The target was a DUF3253 domain-containing protein from Burkholderiales (possibly a single domain of it).

Target sequence: MRADDRREIEAIATAILGHLQTYPLAADSAAGVAQWWLGPPHDGASLHQVEQALEVLVARGVLRRLRLSDGGILYSQVLPTQQ

Starting nanobody (VHH), numbered sequentially: QVQLQESGGGLVQAGGSLRLSCAASGSIVSTYPMGWYRQAPGKEREFVAAIFPSGRTNYADSVKGRFTISRDNAKNTVYLQMNSLKPEDTAVYYCAVNDFNVAGGLYWGQGTQVTVSS

All structures and effects described here were computed, and none was measured in an experiment.

## Variant 1: G104I

G104I, in CDR3, scored above the starting design. The starting nanobody had no reliably predicted position on the target, whereas here Ile104 formed a backbone-to-backbone hydrogen bond with target Ala27 and rested against target Leu74. Isoleucine probably helped in two ways: it offers a hydrophobic surface that glycine lacks, and its β-branching favors an extended backbone suited to such pairing. This variant became the template.

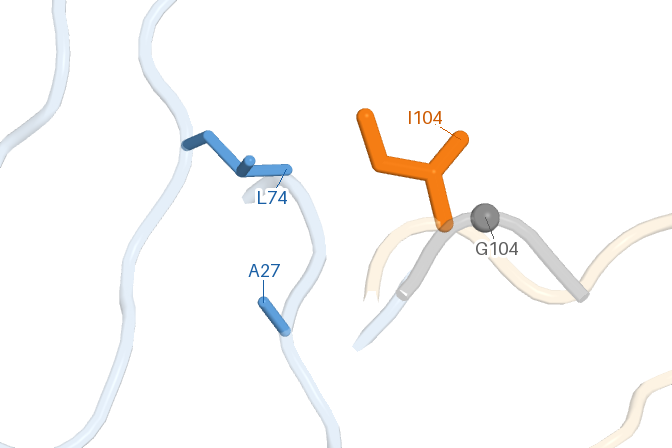
G104I, with the old residue in gray, the new side chain in orange and target Ala27 and Leu74 in blue. The close-ups each come from a single predicted structure, whose polar contacts are dashed; the description keeps to bonds found in a majority of the models.

## Variant 2: V29F

With V29F in CDR1, the design scored about level with the template. Neither valine nor phenylalanine made a consistent contact with the target, so the extra hydrophobic surface apparently had nothing to act on. Val29 was kept.

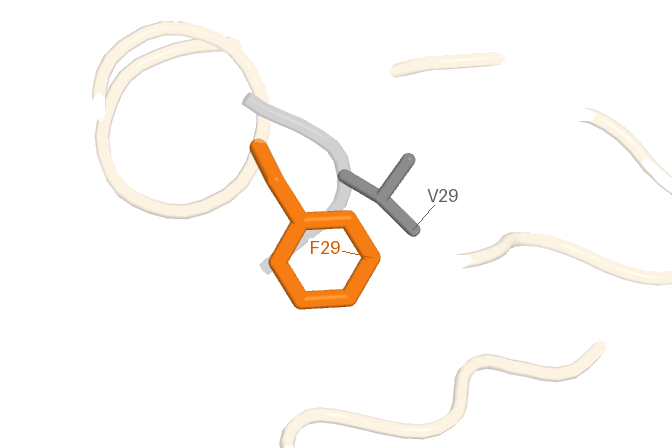
V29F, with no target residue near enough to be drawn.

## Variant 3: P33M

P33M scored far below the template and was discarded. Pro33, in CDR1, had lain against target Trp36, and with methionine the complex could no longer be modelled with confidence. Proline presents a compact, rigid ring that sits well against aromatic side chains, a fit that long, flexible methionine may have been unable to copy.

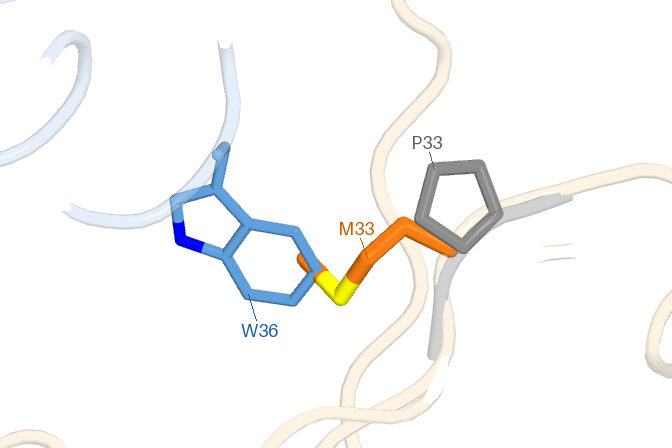
P33M laid onto the template's pose, with target Trp36.

## Variant 4: N101V

The CDR3 substitution N101V scored far below the template. Asn101 had only grazed target Tyr23 and Leu25, yet valine left the nanobody without a dependable placement. Such light contacts do not explain the size of the loss, although asparagine may have supported the shape of the loop. It stayed in the template.

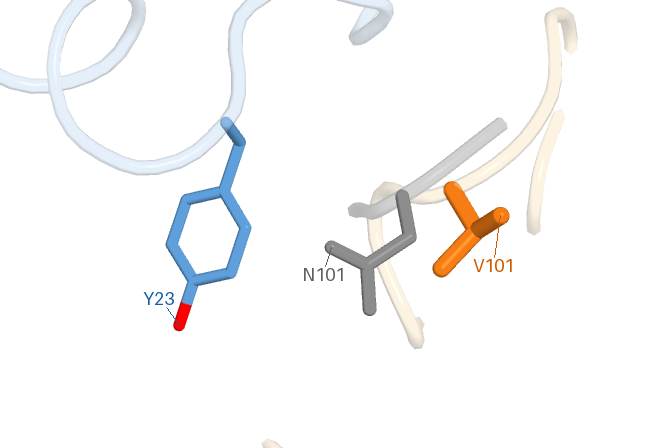
N101V beside target Tyr23.

## Variant 5: L106W

L106W, also in CDR3, put the score far below the template's. Leu106 had been in contact with target Trp36, and the variant had no well-defined binding mode. Two tryptophans can stack, but only with enough room and the right angle, and the larger ring may have had neither here. Leucine was retained.

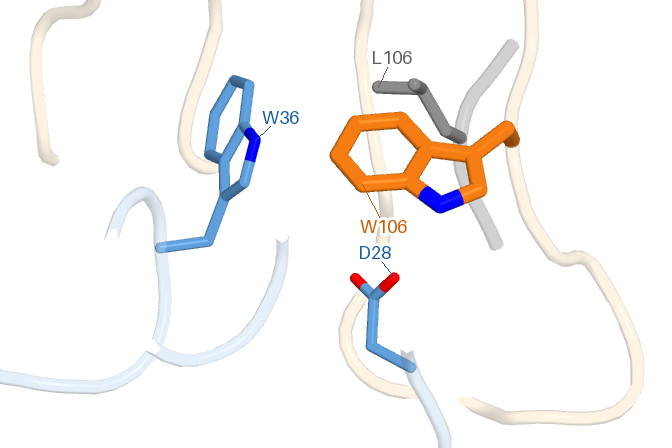
L106W superimposed on the template's pose, with target Asp28 and Trp36.

## Variant 6: F100I

The F100I variant scored far below the template and was dropped. Phe100, in CDR3, had nestled among target His19, Tyr23, Trp36 and Trp37 while its backbone hydrogen-bonded to that of target Ala26. No convincing complex emerged with isoleucine. Hydrophobicity alone seemed insufficient, probably because a short, branched side chain cannot span this aromatic cluster as a flat ring can.

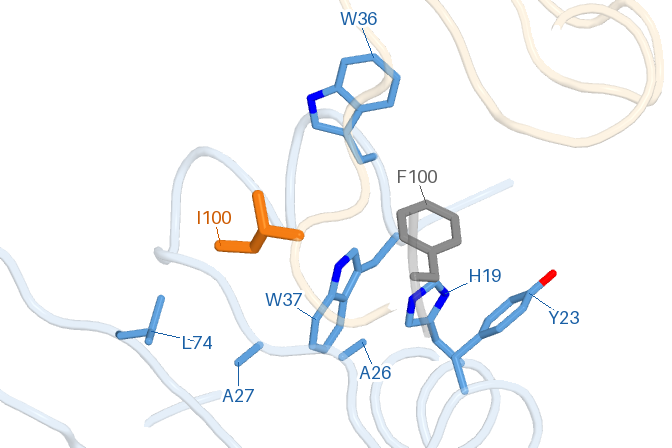
F100I laid onto the template's pose, among target His19, Tyr23, Ala26, Ala27, Trp36, Trp37 and Leu74.

## Variant 7: F100Y

F100Y scored far below the template as well. Tyrosine preserved the ring that had contacted the target's aromatic cluster and added only a hydroxyl, but the predicted placement became unreliable. The site may have had no space or hydrogen-bond partner for a polar group at the ring's tip. Together with the isoleucine result, this suggested a close fit around Phe100, which was kept.

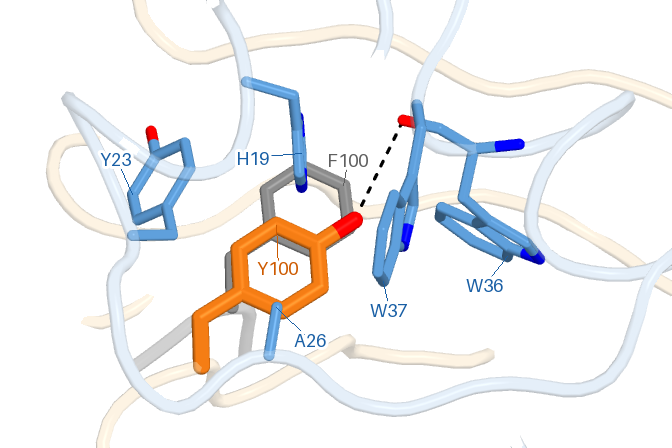
F100Y with target His19, Tyr23, Ala26, Trp36 and Trp37.

## Variant 8: L106H

With L106H, the design scored below the template. The contact between binder Leu106 and target Trp36 gave way to an uncertain complex, although the drop was smaller than with tryptophan. Both replacements were flat rings carrying nitrogen, so the position appeared to prefer leucine's aliphatic shape. The template was unchanged.

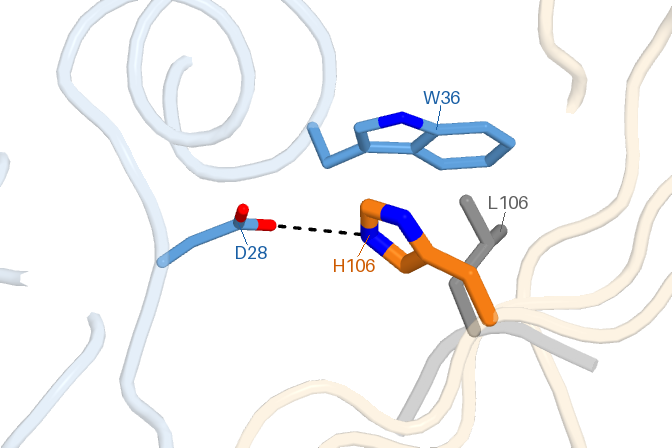
L106H near target Asp28 and Trp36.

## Variant 9: A50M

A50M, in CDR2, scored far below the template. Ala50 had touched target Trp36, and methionine yielded no trustworthy docking arrangement. When a side chain as short as a methyl group already reaches its partner, a longer one is likely to take up the space that the partner needs. Alanine stayed.

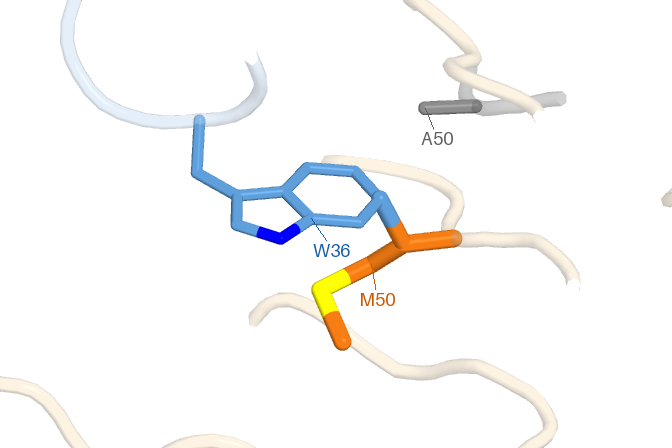
A50M next to target Trp36.

## Variant 10: R56A

The CDR2 substitution R56A scored far below the template and was not kept. Arg56 had hydrogen-bonded to the backbone of target Leu38 and lain along target Gly39 and Pro40. Arginine suits a loop like this because its tip can donate hydrogen bonds to exposed carbonyls while its long stem covers the neighboring surface. Alanine's side chain has neither the donor nor the reach, which probably explained why the nanobody could no longer be placed with confidence.

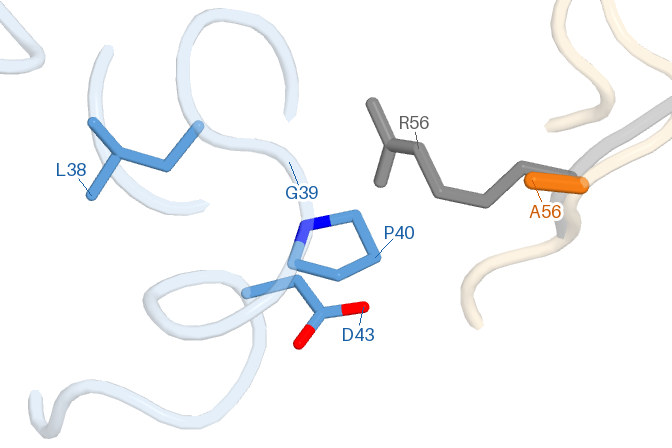
R56A laid onto the template's pose, with target Leu38, Gly39, Pro40 and Asp43.

## Variant 11: F52M

F52M gave a score far below the template's. Phe52, in CDR2, had been another partner of target Trp36, and the methionine variant had no clear orientation on the target. Methionine is hydrophobic too, but it probably could not replace the broad, rigid surface that the phenyl ring offered to the indole. Phe52 remained.

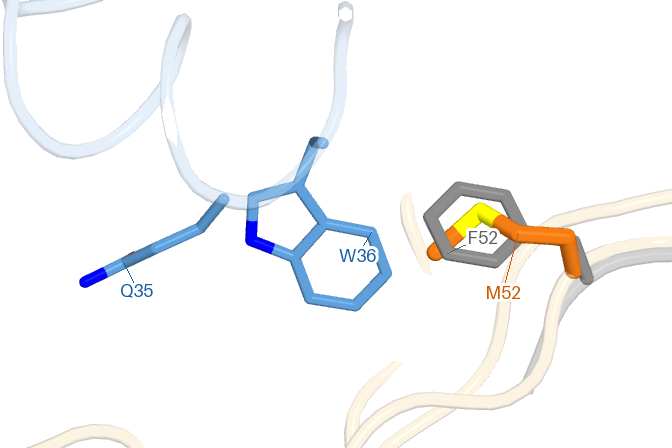
F52M superimposed on the template's pose, with target Gln35 and Trp36.

## Variant 12: A103P

A103P, in CDR3, scored above the template. Alanine and proline both only brushed target Leu25 and Ala27, so the contacts did not account for the gain. Proline restricts the backbone, and it may have held the loop in a shape that let neighboring Ile104 pair with the target. The new template carried A103P/G104I.

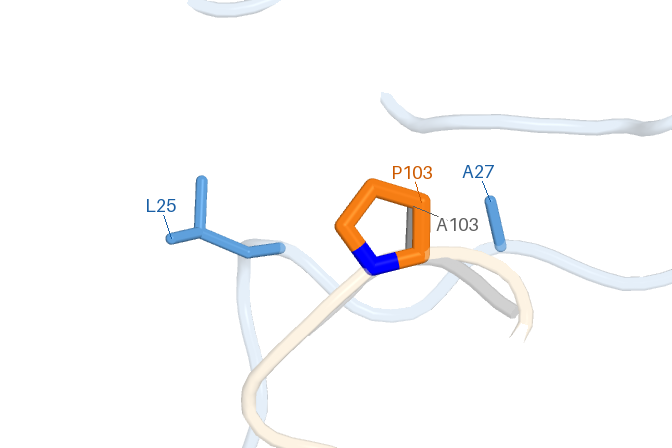
A103P with target Leu25 and Ala27.

## Variant 13: P103I

At the same position, P103I scored far below the template. Proline's faint contacts with target Leu25 and Ala27 were replaced by an unreliable model of the whole complex. Since alanine had been tolerated, losing the proline ring was unlikely to be the only cause. Isoleucine's branched bulk may have crowded the site or distorted the loop, and Pro103 was retained.

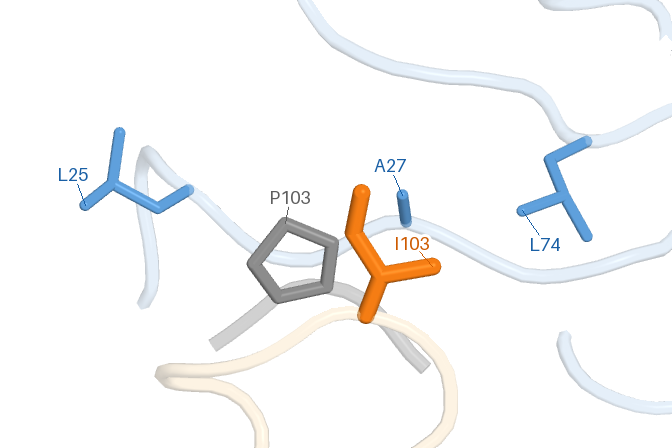
P103I with target Leu25, Ala27 and Leu74.

## Variant 14: P33W

The P33W variant scored far below the template and was set aside. Where binder Pro33 had met target Trp36, tryptophan produced no credible arrangement. A flexible replacement and an aromatic one had now both fared badly, suggesting that this CDR1 position needed proline's small size, its backbone constraint or both.

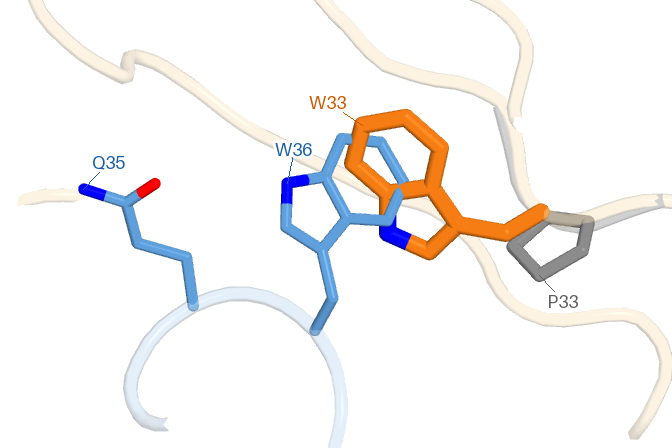
P33W laid onto the template's pose, with target Gln35 and Trp36.

## Variant 15: N101F

N101F scored far below the template. As with valine, exchanging an asparagine that only skimmed target Tyr23 and Leu25 left the binding mode undefined, and the contacts again offered no explanation. Asparagine readily adopts turn conformations and tolerates exposure to water, and either property might have set it apart from both hydrophobic replacements. Asn101 was kept.

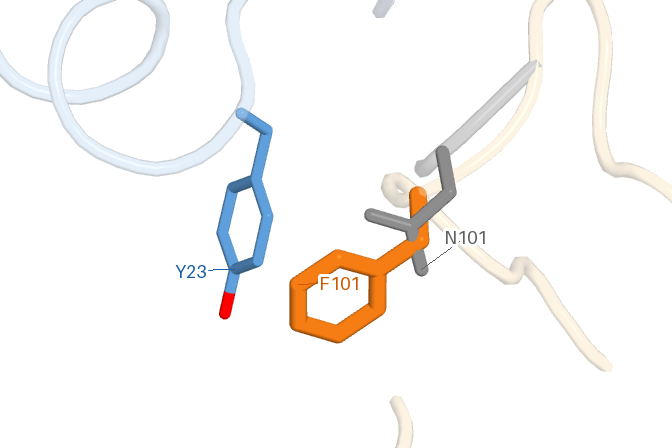
N101F beside target Tyr23.

## Variant 16: N98K

With N98K in CDR3, the design scored far above the template. Asn98 had rested against target Trp36, and Lys98 preserved that contact while adding a salt bridge to target Asp28. Lysine suits this pair of neighbors because its methylene groups can lie against an indole while its charged end reaches a carboxylate. The new charge pair was the likely source of the gain, and the template became N98K/A103P/G104I.

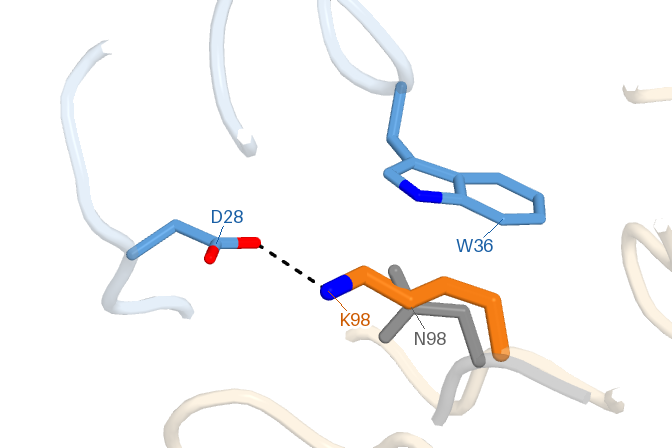
N98K with target Asp28 and Trp36.

## Variant 17: M34V

M34V, in CDR1, scored roughly the same as the template. Both methionine and valine made only marginal contact with target Trp36. This side chain usually points into the core of a nanobody, which may be why it mattered so much less than adjacent Pro33. The substitution was not carried forward.

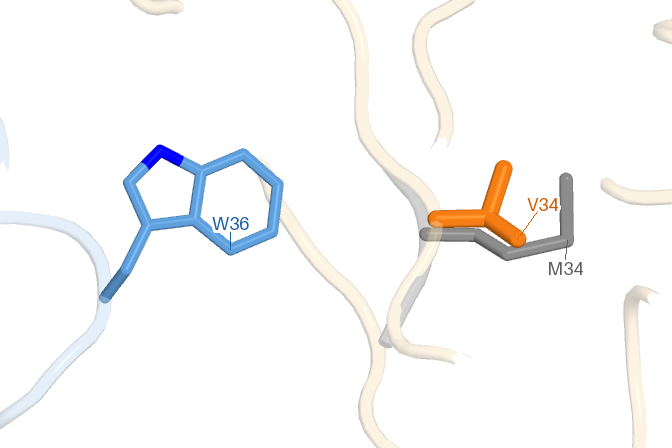
M34V near target Trp36.

## Variant 18: K98L

K98L sent the score far below the template's. Lys98 had paired with target Asp28 and leaned on target Trp36, whereas the leucine variant could not be positioned reliably. Losing the salt bridge was probably only part of the cause, since asparagine had supported a defined complex without one. A branched, nonpolar side chain may also have fitted poorly beside the carboxylate. Lysine stayed.

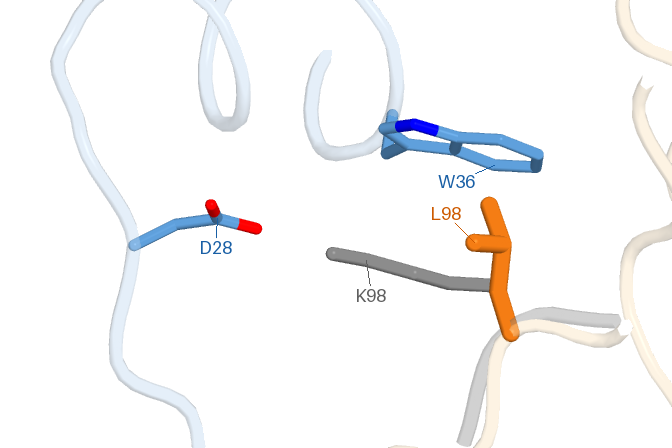
K98L superimposed on the template's pose, with target Asp28 and Trp36.

## Variant 19: F52L

F52L scored below the template and was not adopted. Leu52 scarcely reached target Trp36, against which phenylalanine had packed. Elsewhere, binder Asn58 gained a hydrogen bond to the backbone of target Ala34, but this did not make up the difference. Like methionine, leucine seemed an inadequate stand-in for an aromatic ring at this position.

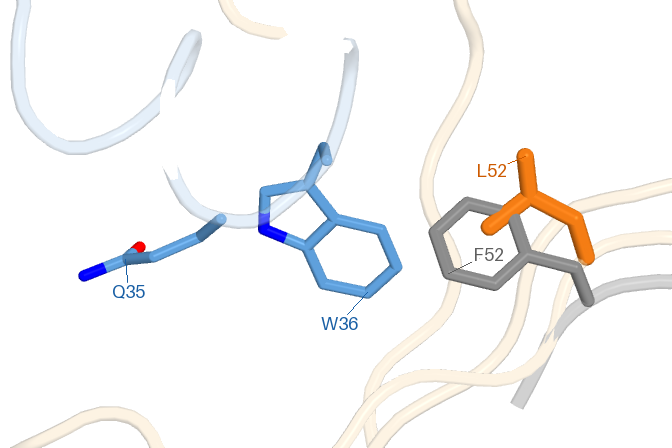
F52L with target Gln35 and Trp36.

## The resulting design and what the target favored

The best design was N98K/A103P/G104I, which scored far above the starting nanobody and had a confidently predicted interface.

Its sequence: QVQLQESGGGLVQAGGSLRLSCAASGSIVSTYPMGWYRQAPGKEREFVAAIFPSGRTNYADSVKGRFTISRDNAKNTVYLQMNSLKPEDTAVYYCAVKDFNVPIGLYWGQGTQVTVSS

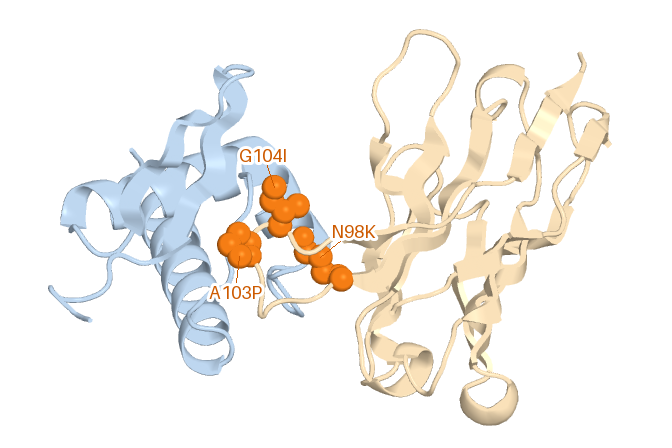
The whole complex, with the target in pale blue, the binder in pale orange and the N98K/A103P/G104I side chains as orange spheres.

The predictions favored a binder that surrounded target Trp36. The nanobody did this with compact residues at Pro33 and Ala50, an aromatic ring at Phe52 and an aliphatic side chain at Leu106. Phe100 extended the patch to target His19, Tyr23 and Trp37, where a plain phenyl ring was preferred. Framework residues Tyr37 and Phe47 also lay against target Trp36, with Tyr37 hydrogen-bonding to it and to target Gln35, while binder Asn58 bonded to the backbone of that glutamine. These three binder positions were never varied, so their preferences remained unknown.

Around that center, the predictions favored a long, positively charged side chain at binder position 98 to meet target Asp28, and a long hydrogen-bond donor at position 56 for the target loop from Leu38 to Pro40. CDR3 did best with asparagine at 101, proline at 103, which rested on target Ala27 in the final model, and hydrophobic isoleucine at 104, facing target Leu74 and pairing its backbone with that of target Ala27.

The changes to avoid, according to the predictions, were extra bulk at binder positions 33, 50 and 103, rings at 106, nonaromatic replacements at 52 and 100, a hydroxyl on Phe100, hydrophobic residues at 98 and 101, and truncation of Arg56. The substitutions tried at binder positions 29 and 34 made little difference.